Tuning a minibinder against a fungal retropepsin domain

The target is a retropepsin domain-containing protein from Leucoagaricus sp. SymC.cos, and the binder is a 71-residue miniprotein.

Target sequence: MATLRVIPVLINKVCEEEALLDSGSQIVSMSCEAASACKITWDPELTINMQSANGQITKTCSLAKNIPFIFGNVTIHLQVHVMEQAPYRVLLGRPCNVITESQITNSTEGHQFISITDPNTGEHVSLSTYL

Starting binder: DEKFEIEEEFYDVYDFFADNGASKENLEKVKKKIEDIAKNYSKKEARKALYEIYMFLTDQAVKDPGFTLKI

Modelled complex:
């Protein structure tokens, strides 16, 4: 299977991250380390269980609400699930793709782009993705 | 048609929250809003409303006692 690609994003107006694009994920998530580095706060009382396929609760996450993500000239606010342990810093799952009407294009030279649209303004940005 | 495509995206969001245990009360509110949007909204208005529905459901679902993210 292909390796997930990344795009540059400015999070919470303070940190630049390379965010993984994963349309197979149903959430937008960040590790605790990345969220803290971005000066994100979250409500520790609103913990959310995560359940594996065998029915066991394997870890918990919290919710950081209404966090601004800047992609080029487009800003969207996302609900971020803050994970105690994650093998990545920032993962942009399907909620991001749906809200921005994102589309992936590939050039004949093998370059990949993601286009996104600001749902509030209609402004458009196209970003190169990287491995 | 564009209206059909937008409505499908709304139900994808709806189904995600339903599958993860969001309350029937919150899902019913969203379903009624989706029906109104499908009948009455322009594409731009609908896209903005989708964003608002995502924000609303996430805020409410974390408060639902049965809500569990499945991996």
């Amino acid at each position: 299977m292909a390796t997930l690609r990344v795009i540059p994003v400015l999070i919470n107006k303070v940190c630049e991250e390379e965010a993984l694009l994963d349309s197979g994920s149903q959430i937008v998530s960040m590790s605790c380390e990345a969220a803290s580095a971005c000066k994100i706060t979250w409500d520790p009382e609103l913990t959310i269980n995560m359940q594996s396929a065998n029915g066991q609760i394997t870890k918990t996450c919290s919710l950081a609400k209404n966090i601004p993500f800047i992609f080029g000239n487009v800003t969207i606010h996302l609900q971020v699930h803050v994970m105690e342990q994650a093998p990545y810093r920032v993962l942009l799952g399907r909620p991001c793709n749906v809200i921005t009407e994102s589309q992936i294009t590939n050039s004949t030279e093998g370059h990949q782009f993601i286009s996104i649209t600001d749902p509030n303004t209609g402004e458009h940005v196209s970003l190169s993705t990287y491995l | 048609d564009e209206k059909f495509e937008i409505e499908e995206e709304f139900y994808d969001v709806y189904d995600f929250f339903a599958d993860n245990g969001a309350s029937k009360e919150n899902l019913e509110k969203v379903k009624k809003k989706i029906e109104d949007i499908a009948k009455n909204y322009s594409k731009k208005e609908a896209r903005k409303a989708l964003y608002e529905i995502y924000m609303f459901l996430t805020d409410q679902a974390v408060k639902d006692p049965g809500f569990t993210l499945k991996i």

The target's site spans a strand carrying Asn49 to Gln51, another carrying His77 to His81, a helix bearing Pro95, Val98 and Ile99, and nearby loops. The binder meets it mainly through its third helix and C-terminal strand.

All structures and outcomes here are computed, not measured. Each step mutates the template, the best binder so far, and is compared with it.

Step 1 combines p.Leu50Ala and p.Met55His in the third helix, where Leu50 touches target Val98 and Met55 touches target Gln79. Is the pair harmful or helpful to the complex?

Prediction: Helpful, and both carry forward. Ala50 only grazes target Ile99, while His55 hydrogen-bonds to target Asn66, Gln79 and the His77 backbone. Histidine plausibly suits this polar patch, though neither mutation is tested alone.

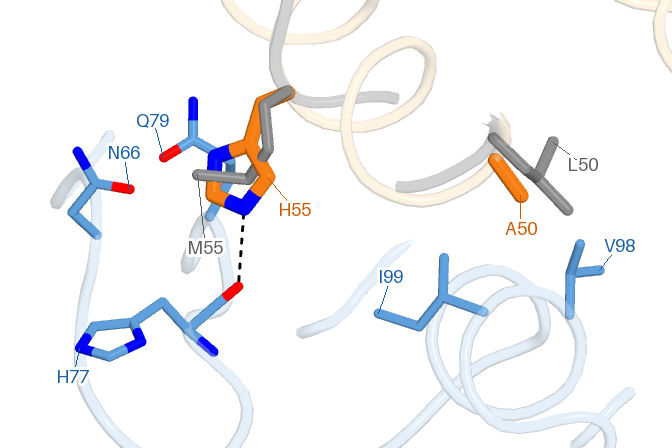
Mutations p.Met55His and p.Leu50Ala near target Asn66, His77, Gln79 and Val98, with old side chains gray, new ones orange and target residues blue. Here and below, any dashes link polar atoms that lie close in one sampled model; a bond that most other predictions lack is treated as absent in the text.

Step 2 pairs p.Tyr51Pro with p.Pro65Asp. Tyr51 hydrogen-bonds to the target's His77 backbone and touches its Ile99 and Pro119; loop residue Pro65 makes a backbone hydrogen bond to target Asn49. Does the pair improve binding, or is it a liability?

Prediction: A liability, with no reliable pose. Proline removes the aromatic ring and may distort the helix, but Asp65 could contribute too.

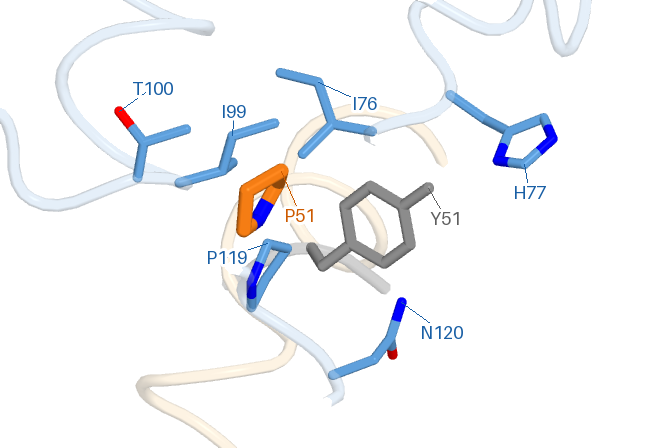
Mutation p.Tyr51Pro, overlaid on the template's pose, near target His77, Ile99 and Pro119.

Step 3 introduces p.Phe16Tyr and p.Leu69Asp. Phe16, in the first helix, grazes target Gln26. Strand residue Leu69 touches target Gln26 and Ile48 and pairs backbones with Asn49 and Gln51. Is this variant an improvement or a regression?

Prediction: A large regression, and the binder cannot be placed with confidence. A charge beside greasy target Ile48 may be costly, although Tyr16's share is unknown.

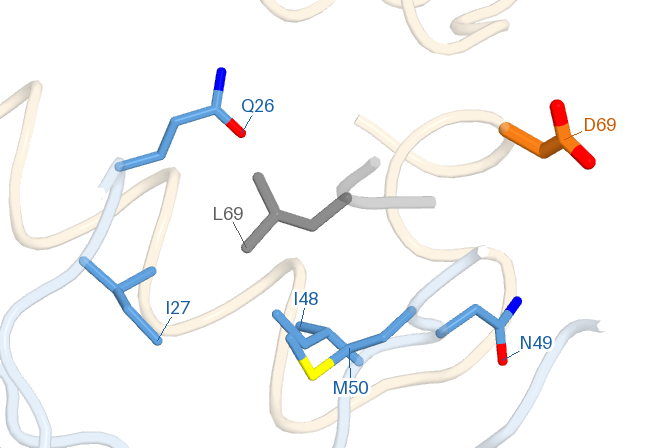
Mutation p.Leu69Asp, overlaid on the template's pose, near target Gln26, Ile27 and Ile48.

Step 4 is p.His55Asn. His55 hydrogen-bonds to target Asn66, Gln79 and the His77 backbone. Is the mutation harmful or helpful?

Prediction: Harmful, leaving the pose uncertain. Asparagine is also polar, but probably lacks the ring's reach and packing surface.

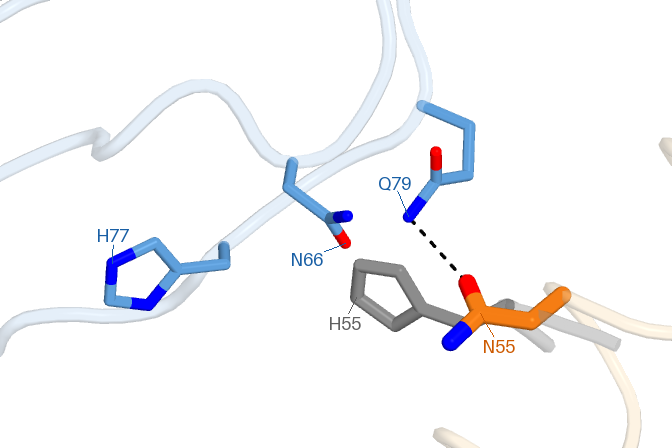
Mutation p.His55Asn beside target Asn66, His77 and Gln79.

Step 5 is p.Tyr54Ile. Tyr54, in the third helix, rests against target Leu78, Pro95 and Ile99 and hydrogen-bonds to the Gln79 backbone. Does it improve binding, or is it a liability?

Prediction: A liability, without a dependable pose. Isoleucine is hydrophobic but shorter and has no hydroxyl, so it probably cannot do both jobs.

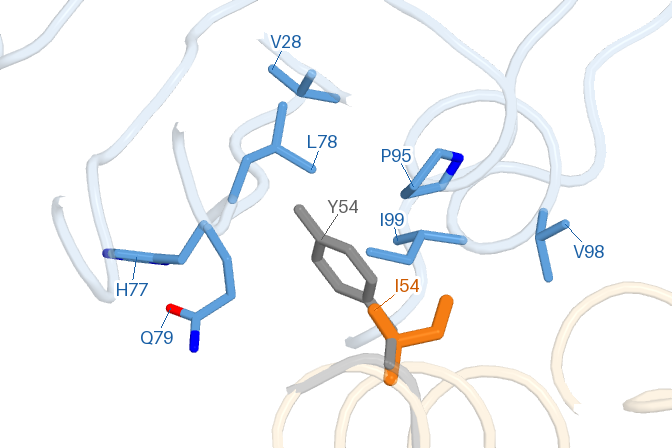
Mutation p.Tyr54Ile among target Leu78, Gln79, Pro95 and Ile99.

Step 6 joins p.Arg47Tyr and p.Phe67Tyr. Arg47, in the third helix, forms a salt bridge with target Glu101; loop residue Phe67 brushes target Asn49. Is this an improvement or a regression?

Prediction: A large regression, with no convincing complex. Tyrosine cannot form the salt bridge, a likely cause, though the mutations are not separated.

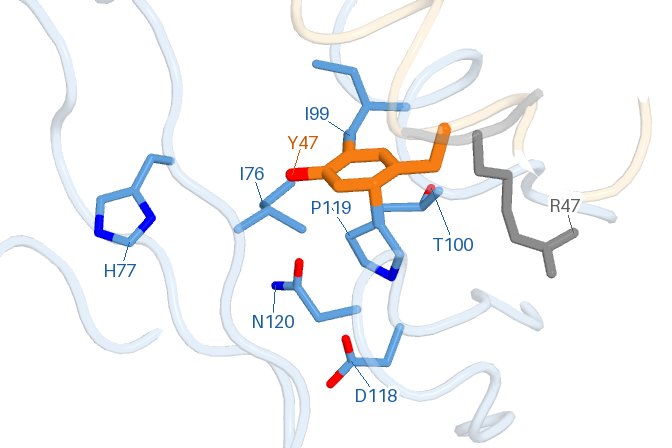
Mutation p.Arg47Tyr near target Ile99, Asp118 and Pro119.

Step 7 is p.Asp59Asn. Asp59, in the third helix, forms a salt bridge with target Lys65 and a hydrogen bond with Gln79. Is the mutation harmful or helpful?

Prediction: Helpful, and Asn59 joins the template. The bond to Gln79 survives and the salt bridge goes. A neutral amide may be cheaper to shield from water, but the contacts do not explain the gain.

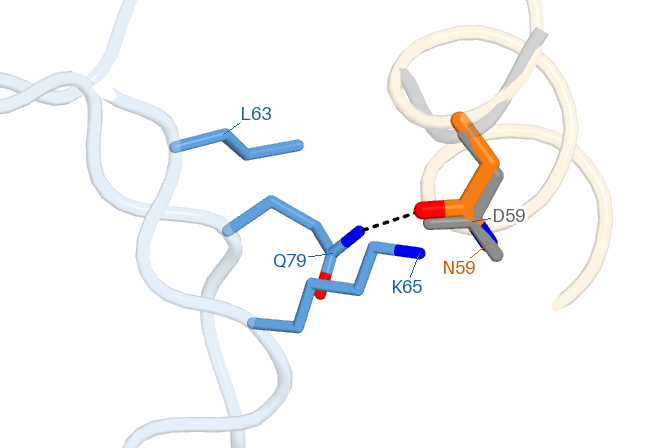
Mutation p.Asp59Asn beside target Leu63, Lys65 and Gln79.

Step 8 combines p.Glu9Gln and p.Leu69Ala. Glu9, in the first helix, has no lasting target contact; Leu69 touches target Gln26, Ile27 and Ile48. Does the pair improve binding, or is it a liability?

Prediction: It improves binding, and both are kept. Gln9 makes no lasting contact either. Ala69 retains the backbone pairing, while binder Asn20 and Lys70 gain hydrogen bonds to target Gln26. The smaller side chain may let the strand settle closer, though Gln9 could also matter.

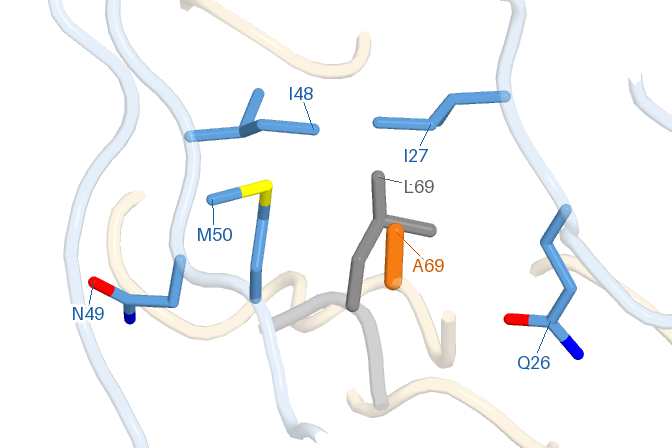
Mutation p.Leu69Ala near target Gln26, Ile27, Ile48 and Asn49.

Step 9 is p.His55Glu, again replacing the ring that bonds to target Asn66, His77 and Gln79. Is this an improvement or a regression?

Prediction: A regression. Glu55 only skims Asn66 and Gln79, and binder Arg47 and Lys48 lose some packing. Together with step 4, this suggests that polarity without the ring is insufficient.

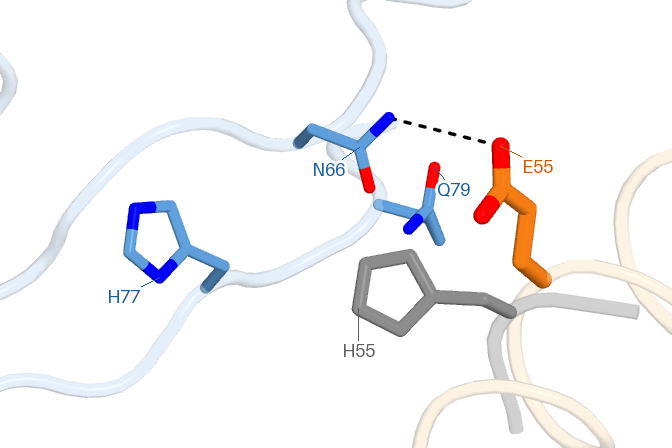
Mutation p.His55Glu beside target Asn66, His77 and Gln79.

Step 10 pairs p.Val13Ile with p.Ala69Leu. Val13, in the first helix, has no regular target contact; Ala69 pairs backbones with target Asn49 and Gln51. Is the pair harmful or helpful?

Prediction: Very harmful, with no trustworthy pose. Earlier templates accommodated Leu69, so simple crowding is an incomplete explanation. Leucine may disrupt the newer contacts with target Gln26, or Ile13 may contribute.

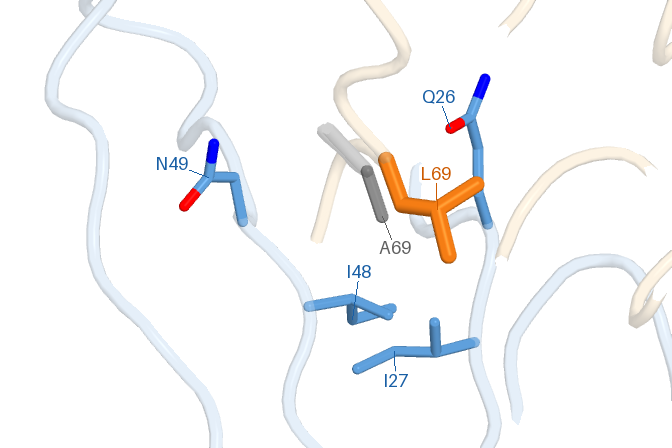
Mutation p.Ala69Leu near target Gln26, Ile27, Ile48 and Asn49.

Step 11 is p.Phe16Leu. Phe16 lies against target Gln26. Does it improve binding, or is it a liability?

Prediction: It improves binding and enters the template. Leu16 also reaches target Arg94 and Pro95, binder Gln9 and Asp12 now engage Val98, and His55 loses a hydrogen bond to Gln79. A smaller side chain seems to let the first helix approach the target's helix.

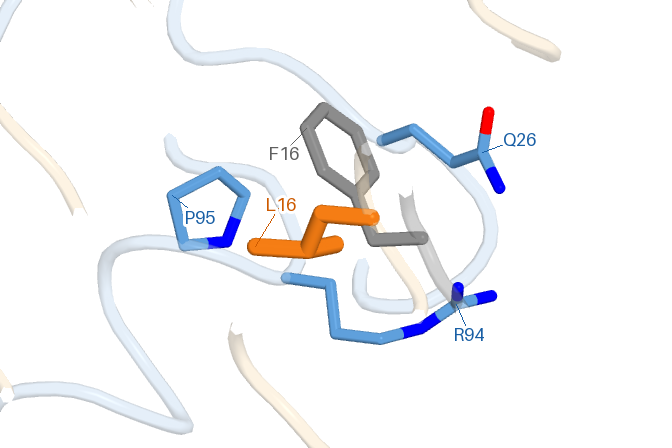
Mutation p.Phe16Leu, with the old binder overlaid on the new pose, near target Gln26, Arg94 and Pro95.

Step 12 introduces p.Asp12Thr and p.Thr58Ile. Asp12 touches target Val98; Thr58, in the third helix, sits against target Leu63 and Gln79. Is this an improvement or a regression?

Prediction: A large regression, and no pose is well supported. Isoleucine may crowd its spot, or threonine may weaken the first helix; neither is isolated.

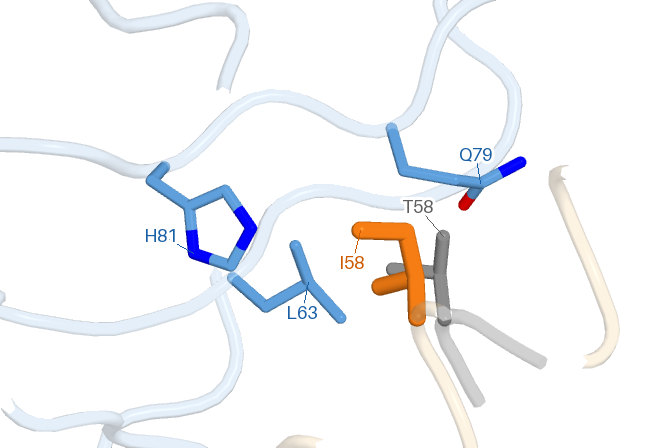
Mutation p.Thr58Ile beside target Leu63, Gln79 and His81.

Step 13 is p.Val62Ala. Val62, late in the third helix, nestles against target Leu46, Ile48 and Leu63. Is the mutation harmful or helpful?

Prediction: Harmful. Ala62 reaches only Leu46, probably leaving this hydrophobic patch underfilled.

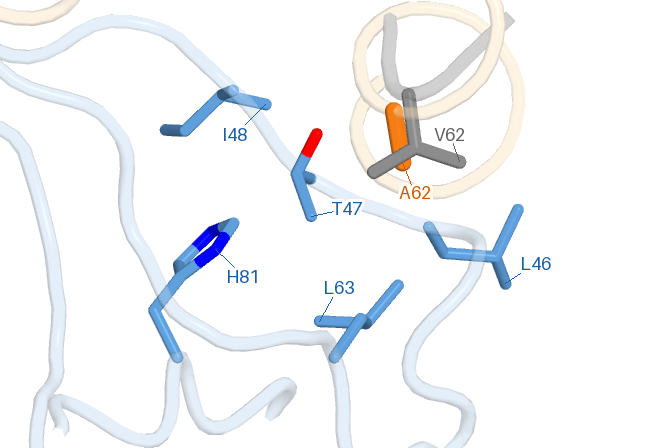
Mutation p.Val62Ala among target Leu46, Ile48 and Leu63.

Step 14 combines p.Phe10Leu and p.Asp12Glu in the first helix. Phe10 makes no persistent target contact, and Asp12 touches target Val98. Does the pair improve binding, or is it a liability?

Prediction: It improves binding, and both carry forward. Leu10 stays off the interface and Glu12 still touches Val98, so the contacts offer no explanation. Both new residues favor helices, which may help.

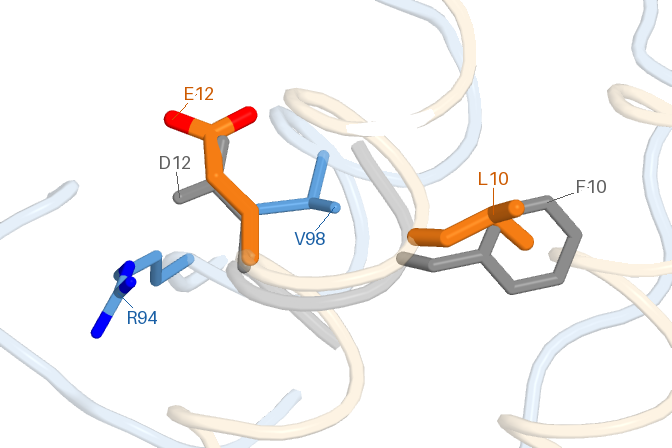
Mutations p.Asp12Glu and p.Phe10Leu, with target Arg94 and Val98.

Step 15 pairs p.Ala69Ser with p.Ile71Val. Ala69 pairs backbones with target Asn49 and Gln51; terminal Ile71 touches target Ile27 and Met50. Is this an improvement or a regression?

Prediction: Neither; it performs on par, and the template stays. Ser69 adds a hydrogen bond to target His81, but Val71 loses Ile27 and binder Asn20 loses its bond to Gln26. These changes may cancel.

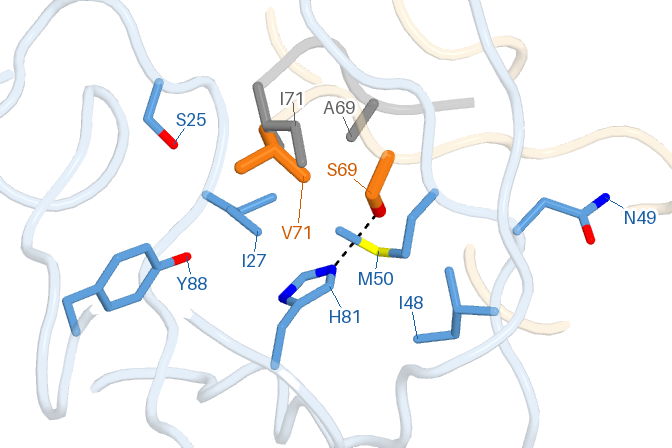
Mutations p.Ile71Val and p.Ala69Ser near target Ile27, Met50 and His81.

Step 16 is p.Val13Ile alone. Val13 now brushes target Val98 and Ile99. Is the mutation harmful or helpful?

Prediction: Neither; it is roughly neutral and is not kept. Ile13 rests against Val98 without evident benefit. This points to Leu69 as the problem in step 10, although the template has since changed.

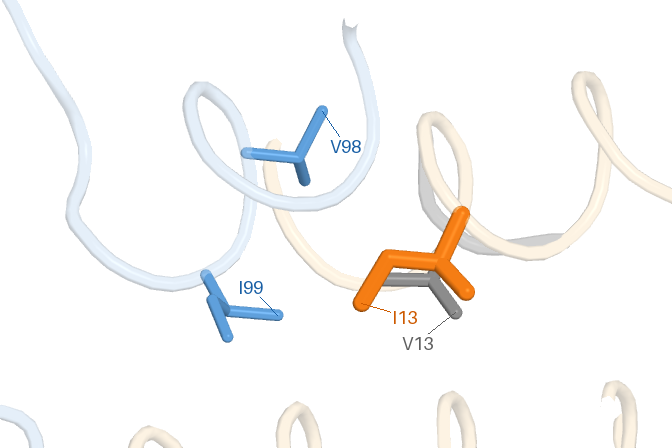
Mutation p.Val13Ile beside target Val98 and Ile99.

The best design is the template from step 14, predicted to bind far better than the start, with a confidently modelled interface. It carries p.Glu9Gln, p.Phe10Leu, p.Asp12Glu, p.Phe16Leu, p.Leu50Ala, p.Met55His, p.Asp59Asn and p.Leu69Ala.

Final binder: DEKFEIEEQLYEVYDLFADNGASKENLEKVKKKIEDIAKNYSKKEARKAAYEIYHFLTNQAVKDPGFTAKI

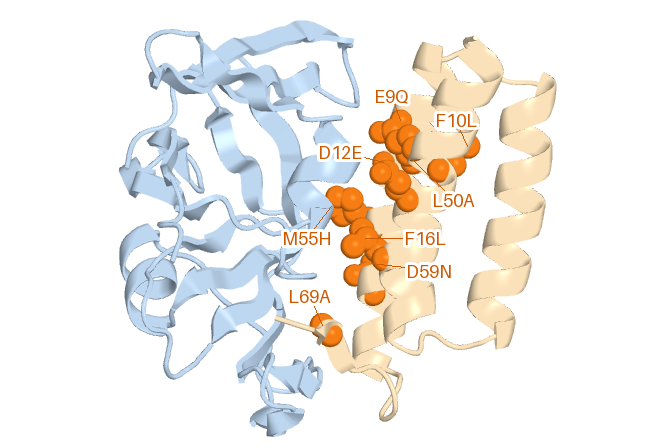
The final complex, with the target pale blue, the binder pale orange and side chains that differ from the start as orange spheres.

For this target, the predictions favor a binder helix with tyrosine at 54 against the target's Leu78, Pro95 and Ile99, histidine at 55 and neutral asparagine at 59 around its Gln79, and valine at 62 in its hydrophobic patch. They also favor leucine at 16 beside the target's helix. Less certainly, since the evidence comes from paired mutations, they support keeping Arg47 opposite target Glu101, Tyr51, Thr58, and a small uncharged residue at 69, in a strand that pairs with target Asn49 and Gln51.

The predictions argue against shrinking binder positions 54 or 62 and against replacing the ring at 55 with asparagine or glutamate. More tentatively, they discourage proline within the third helix and aspartate or a restored leucine at 69.